# Mutating a nanobody against a DUF2787 protein

The target is a bacterial DUF2787 domain-containing protein.

Target sequence: MTIPFHRDGVSLLVTEPLLVLLNQEAVKYNFDLEQLTRLTFSFRNPDYQPQSGGVHPVEIQLIHGLDGWLFDYVTDFSYQGLGQDTELCKELDFHFLDNEHYLQGWGPLPMADAQELFNMWQNSFLAYAQLGFFTVTVSGD

Starting nanobody (numbered sequentially, like the target): QLQLVESGGGLVQAGGSMRLSCAASRNSDIYVMGWHRQAPGKQRELVAKIVDESTDYADSVKGRFTISRDNTKNTVYLQMNSLKVEDTAVYYCAAWLFVNLEMYWGQGTQVTVSS

A model of the two together, with the target as the first chain:
Amino acid sequence: MTIPFHRDGVSLLVTEPLLVLLNQEAVKYNFDLEQLTRLTFSFRNPDYQPQSGGVHPVEIQLIHGLDGWLFDYVTDFSYQGLGQDTELCKELDFHFLDNEHYLQGWGPLPMADAQELFNMWQNSFLAYAQLGFFTVTVSGD
Amino acid sequence: QLQLVESGGGLVQAGGSMRLSCAASRNSDIYVMGWHRQAPGKQRELVAKIVDESTDYADSVKGRFTISRDNTKNTVYLQMNSLKVEDTAVYYCAAWLFVNLEMYWGQGTQVTVSS
Repeated sequence: MTIPFHRDGVSLLVTEPLLVLLNQEAVKYNFDLEQLTRLTFSFRNPDYQPQSGGVHPVEIQLIHGLDGWLFDYVTDFSYQGLGQDTELCKELDFHFLDNEHYLQGWGPLPMADAQELFNMWQNSFLAYAQLGFFTVTVSGD
Repeated sequence: QLQLVESGGGLVQAGGSMRLSCAASRNSDIYVMGWHRQAPGKQRELVAKIVDESTDYADSVKGRFTISRDNTKNTVYLQMNSLKVEDTAVYYCAAWLFVNLEMYWGQGTQVTVSS
């Protein structure tokens, strides 16, 4: 089953390869999309470690609107801190429904400024996904 | 690799004005630039930021401080007017680069507002 995305009025342009990726992952689960209000995609490389770095974890949430599925947020995480006190924190966060984005250390920023950053982020993320760097889980509720 | 150099700090009387400058060593993949400050015994706080032509300010400085950028000189300015004693702090220039998702800091410049 293909996720019926609602693309009108979206605050940032989402590329077709991203939508294709989300569909490819969701189809692996036997979801009844009409019964769900949210889909959450977790992208994680188990080799990402505070000391060695690696490919940042990503979470993408879609929400079921009246006319199809909408992006709720796209979040990129990184480890912060030193030694044994490191923790995984939001680094980039694109909140489509709130019309803002967030950078760690800079707080919220208006979505109107985000398109170029989001384009570059999508390209980098999709390249890592194509190379098979992520273990992906999808949950619905 | 990116170096940020602040200038323009010093001593000023309350009610006065001061302009800080921050020169970046390269015109490269800087997404956001701005100013943070750290008063004695306090945490570093964001003061002003600029992304392209969009600016934003901490509530405590709105209407008194203005951030601007000269792209020909890779330089960001903070014009500080109607200064108060509570504006006394070390002011740090900062930049965030989207190519490597990293924050860069200047060495800081002291601003002291006397009553």

All structures here come from modelling, and the effects on binding are predicted from them rather than measured.

## Step 1: M33S + K49Y + W96R

In the starting binder, M33 grazes target W106, K49 hydrogen-bonds to the target backbone at W106 and P108, and W96 lies against target L92, L103, W106 and L117. The combination is predicted to weaken binding sharply. No reliable complex emerges, so the cause is uncertain, though losing both backbone bonds and aromatic packing could explain it.

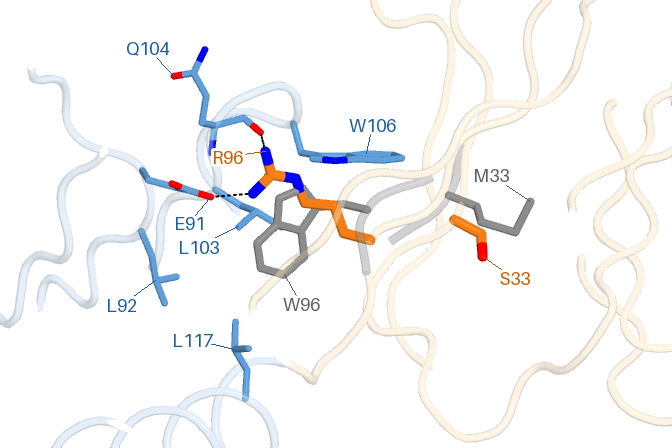
W96R and M33S near target L103, W106 and L117, with old side chains gray, new ones orange and target residues blue. In every panel, a dashed line is a polar contact in that particular model; some don't hold up in repeat predictions, and the text doesn't count them.

## Step 2: V51L + A94Y + L101Y

V51 in CDR2 touches target D113, while A94 and L101 in CDR3 meet target W106 and E91, respectively. Binding is predicted to weaken greatly relative to the start, and the variant cannot be placed with confidence. Every replacement is larger, so crowding is a plausible cause.

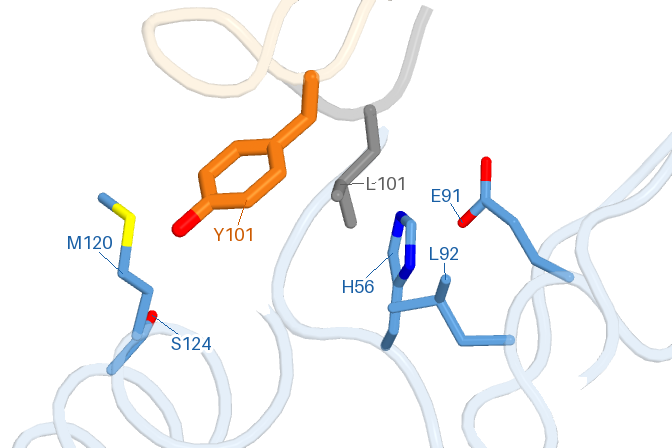
L101Y, overlaid on the earlier pose, near target H56, E91 and L92.

## Step 3: V32L + S54T + M103S

V32 in CDR1 rests on target W106, S54 in CDR2 hydrogen-bonds to target D113, and M103 in CDR3 contacts target G105 and W106. These mutations are predicted to strengthen binding, making this the best design so far.

L32 now also reaches target L103, T54 adds packing against target P110 and D113, and S103 hydrogen-bonds to target W106. Together these gains apparently outweigh binder D52 approaching the similarly charged target D113.

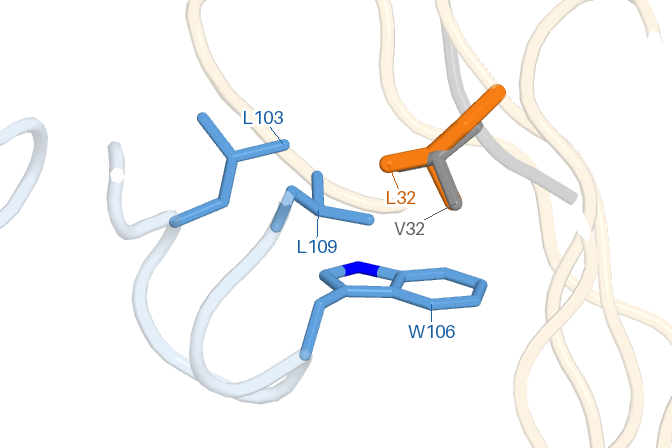
V32L beside target L103, W106 and L109.

## Step 4: V51L + W96R + S103M

In the step 3 design, V51 touches target L109 and D113, W96 covers target L103, W106 and L117, and S103 bonds to target W106. The changes are predicted to weaken binding.

L51 keeps the same partners. R96 gains a salt bridge to target E91 and a backbone hydrogen bond at target Q104, but leaves target L117, while M103 trades the hydrogen bond for packing. The new polar contacts seem insufficient compensation.

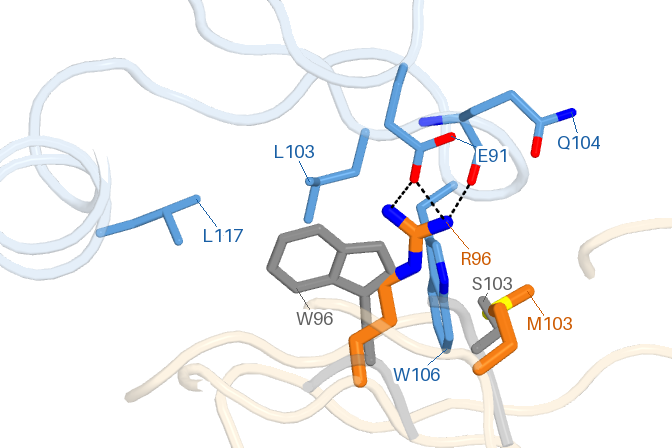
W96R and S103M with target E91, Q104 and W106.

## Step 5: S103M

Here only S103, the hydrogen-bond partner of target W106, changes. Methionine is predicted to weaken binding substantially. It still touches that tryptophan but loses the bond, suggesting that a small polar residue fits better. The contacts do not explain why this mutation costs more alone than in step 4.

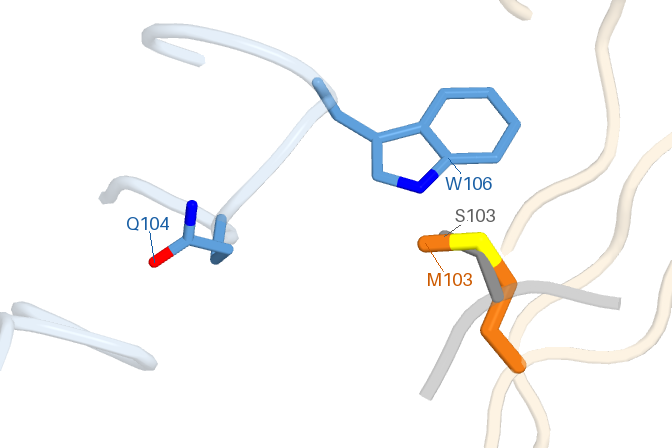
S103M next to target Q104 and W106.

## Step 6: F98D

F98 in CDR3 leans on a target helix at E116, L117 and M120. Predicted binding is essentially unchanged, and phenylalanine stays. D98 retains only target M120, while binder L101 picks up target L92. The ring may contribute little, or that new contact may offset its loss.

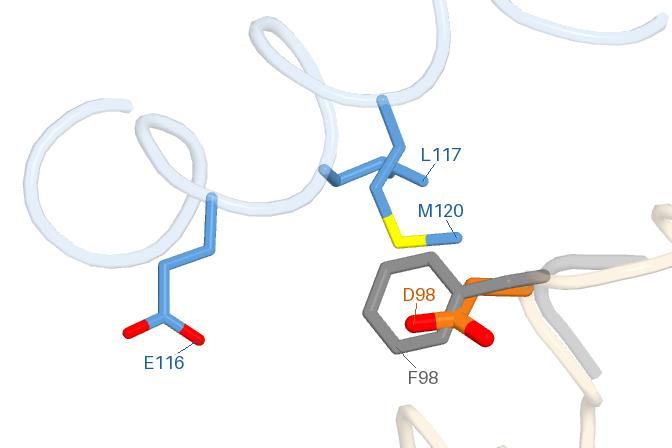
F98D facing target E116, L117 and M120.

## Step 7: Y31L

Y31 in CDR1 packs against target H101, L103 and L117, and hydrogen-bonds to the target's H101 and D113 backbone. Leucine here is predicted to weaken binding. It reaches only target L117, and binder T54 loses its bond to target D113. A shorter, branched side chain probably cannot span the surface that the ring covers.

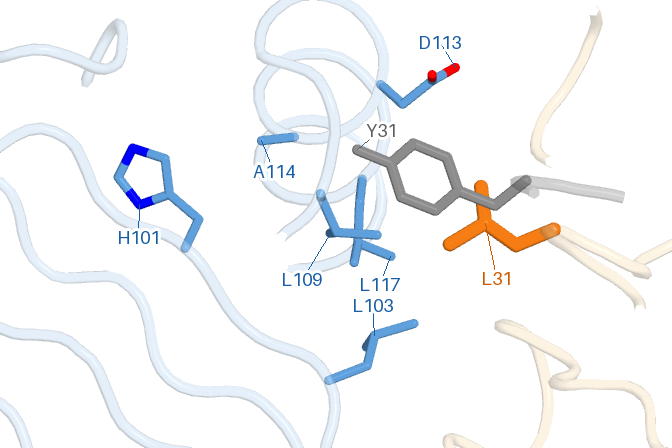
Y31L among target H101, L103, D113 and L117.

## Step 8: W96K + F98G + L101V

Within CDR3, W96 covers target L103, W106 and L117, F98 meets the target helix around M120, and L101 skims target D76, E91 and L92. Replacing them together is predicted to weaken binding severely. The model offers no dependable arrangement, perhaps because so much hydrophobic surface is gone and glycine loosens the loop.

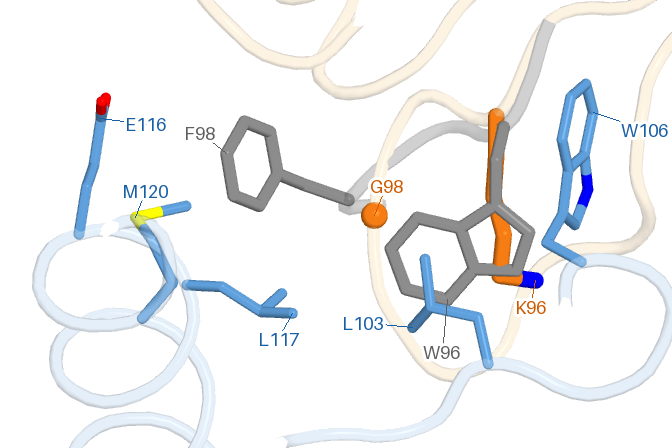
W96K and F98G, superimposed on the earlier pose, near target W106, L117 and M120.

## Step 9: Y31H + L32P + G34A

In CDR1, Y31 spans target H101, L103 and L117, L32 contacts target L103 and W106, and G34 lies just within reach of target W106. This set is predicted to weaken binding greatly. There is no trustworthy complex to inspect, but adding proline and removing glycine both restrict the backbone and could distort the loop.

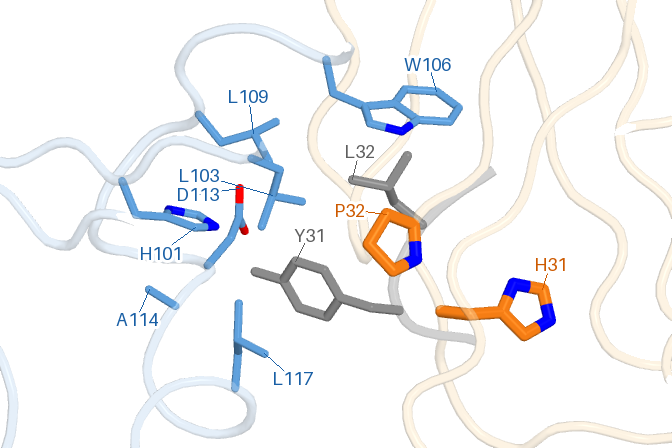
Y31H and L32P, placed on the earlier pose, with target H101, L103 and W106.

## Step 10: W96K + F98G + S103W

W96 and F98 together cover target L103, W106, E116, L117 and M120, while S103 bonds to target W106. Binding is predicted to weaken drastically, with no convincing binding geometry. A tryptophan at binder position 103 apparently cannot replace the rings removed elsewhere in CDR3.

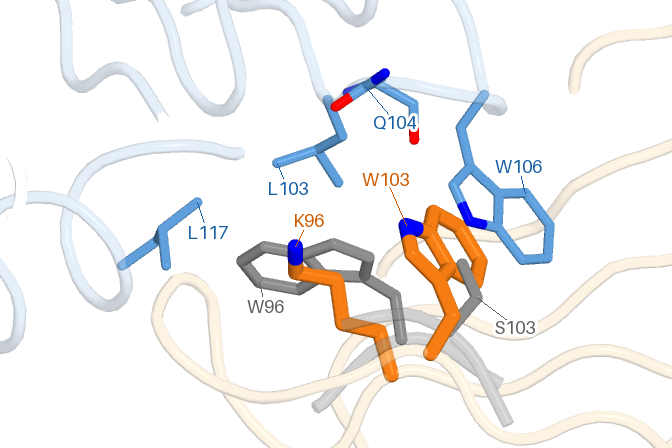
W96K and S103W, overlaid on the earlier pose, beside target L103, Q104 and W106.

## Step 11: F98Y

This mutation adds a hydroxyl to the ring lying against target E116, L117 and M120. It is predicted to leave binding about the same and is not kept. Y98 contacts only target M120, as aspartate does, which suggests a tolerant position.

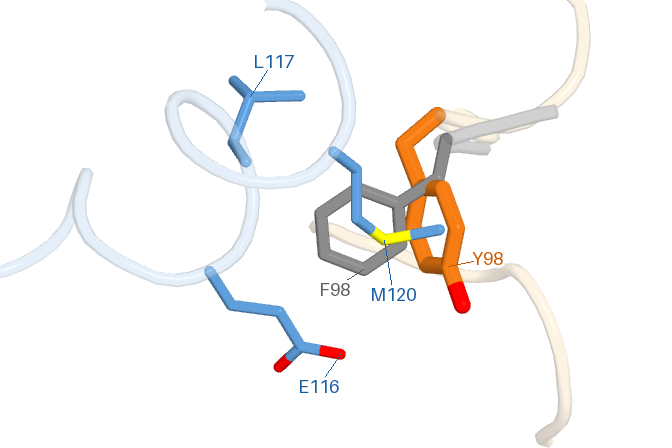
F98Y alongside target E116, L117 and M120.

## Step 12: W96K

W96, which sits against target L103, W106 and L117, now changes alone. The swap is predicted to weaken binding. Lysine keeps target W106 but loses the leucines, probably because a thin, charged chain covers a hydrophobic patch poorly. The larger losses in steps 8 and 10 imply that the accompanying mutations add their own cost.

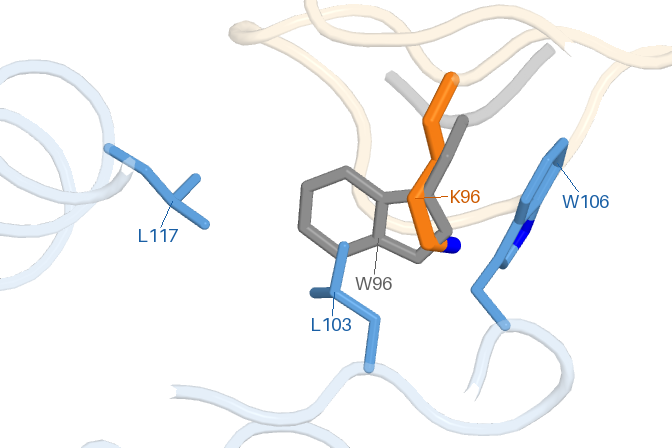
W96K with target L103, W106 and L117.

## Step 13: L101Q

L101 makes only glancing contact with target D76, E91 and L92. Glutamine is predicted to strengthen binding, so it joins the step 3 mutations in the best design so far.

Q101 hydrogen-bonds to target D76, and binder F98 gains contact with target W121. An amide that donates hydrogen bonds likely suits this acidic spot better than a hydrocarbon does.

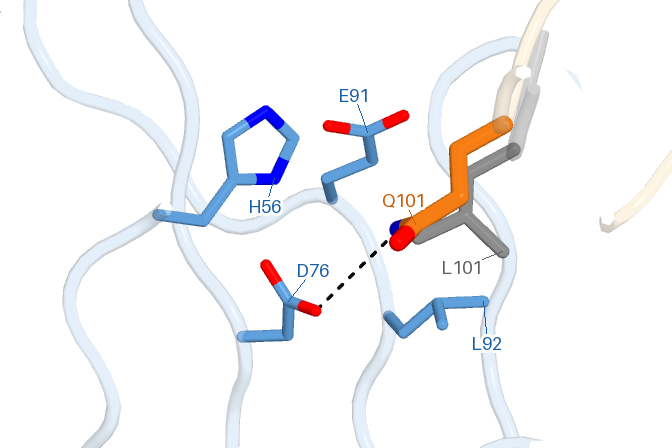
L101Q near target H56, D76, E91 and L92.

## Step 14: Y31F + L32V + T54S

Y31 hydrogen-bonds to the target's H101 and D113 backbone, L32 touches target W106 and L109, and T54 contacts target P110 and D113. Removing the tyrosine hydroxyl and restoring the other two starting residues is predicted to strengthen binding, and all three mutations carry forward.

F31 gives up the hydrogen bonds but packs against target L103, E116 and L117. V32 keeps target W106, and S54 still bonds to target D113. Binder W96 and Q101 gain hydrogen bonds to target E91 and H56, respectively, although S103 loses its bond and D52 nears the similarly charged target E116. The interface may settle better overall, but no single mutation can be credited.

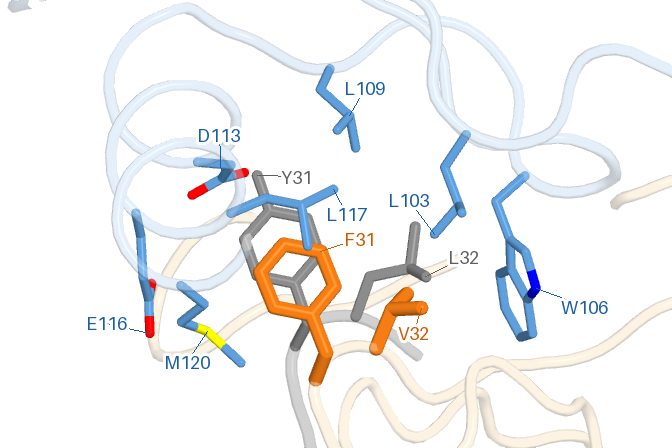
Y31F and L32V with target L103, W106, E116 and L117.

## Step 15: F31S + G34A + W96R

F31 and W96 share target L103 and L117, W96 also meets target E91, L92 and W106, and G34 brushes target W106. Against the step 14 design, these changes are predicted to weaken binding sharply. No credible complex results, plausibly because the hydrophobic patch loses both rings.

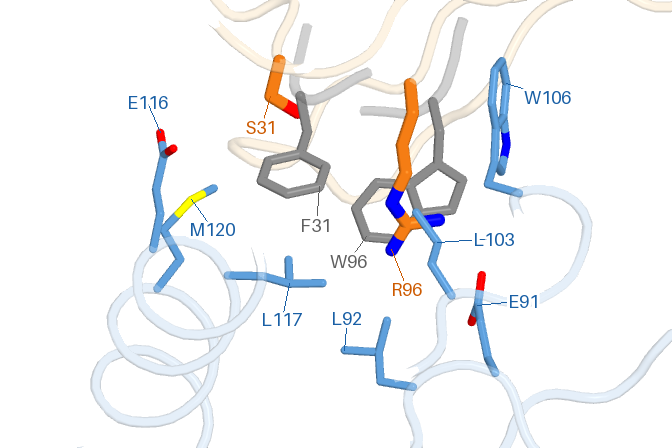
W96R and F31S, superimposed on the earlier pose, near target L103, W106 and L117.

## Step 16: F31L

F31 lies across target L103, E116 and L117. With leucine, binding is predicted to weaken. L31 retains only target L117, and binder S54 loses its bond to target D113. This echoes step 7 without any hydroxyl being removed, pointing to the ring itself as the useful feature.

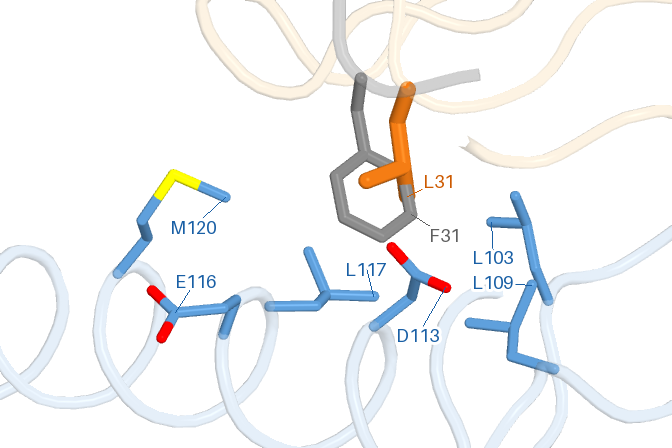
F31L beside target L103, D113, E116 and L117.

## What this target wants from a binder

The best design overall comes from step 14. It carries Y31F + L101Q + M103S and is predicted to bind much more strongly than the start.

Final sequence: QLQLVESGGGLVQAGGSMRLSCAASRNSDIFVMGWHRQAPGKQRELVAKIVDESTDYADSVKGRFTISRDNTKNTVYLQMNSLKVEDTAVYYCAAWLFVNQESYWGQGTQVTVSS

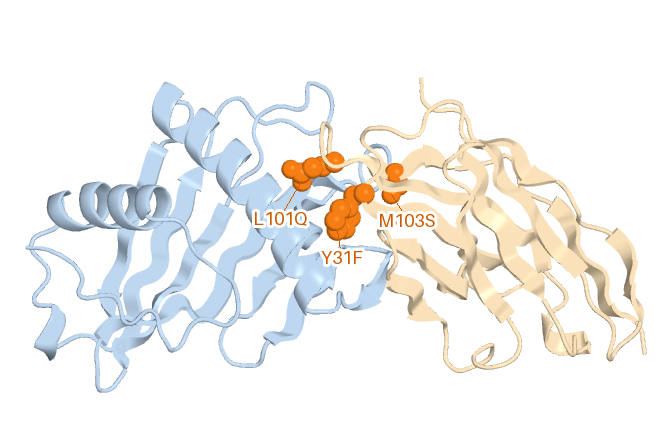
The final complex, with the target pale blue, the binder pale orange and side chains that differ from the start as orange spheres.

The predictions favor aromatic cover for the target's hydrophobic patch of L103, W106 and L117, supplied by binder W96 and phenylalanine or tyrosine at 31. Binder V32, H36, L46, K49 and A94 surround target W106, with H36 and K49 also bonding to nearby target backbone, though none of these is tested alone.

Around that core, they favor polar binder residues: glutamine at 101 facing target H56, D76 and E91, serine over methionine at 103, and a small hydroxyl side chain at 54 beside target D113. Position 98 accepts phenylalanine, tyrosine or aspartate about equally.

The predictions argue against leucine at 31, lysine at 96 and methionine at 103. Arginine at 96, proline at 32, alanine at 34 and tyrosine at 94 also deserve caution, although they appear only in combinations.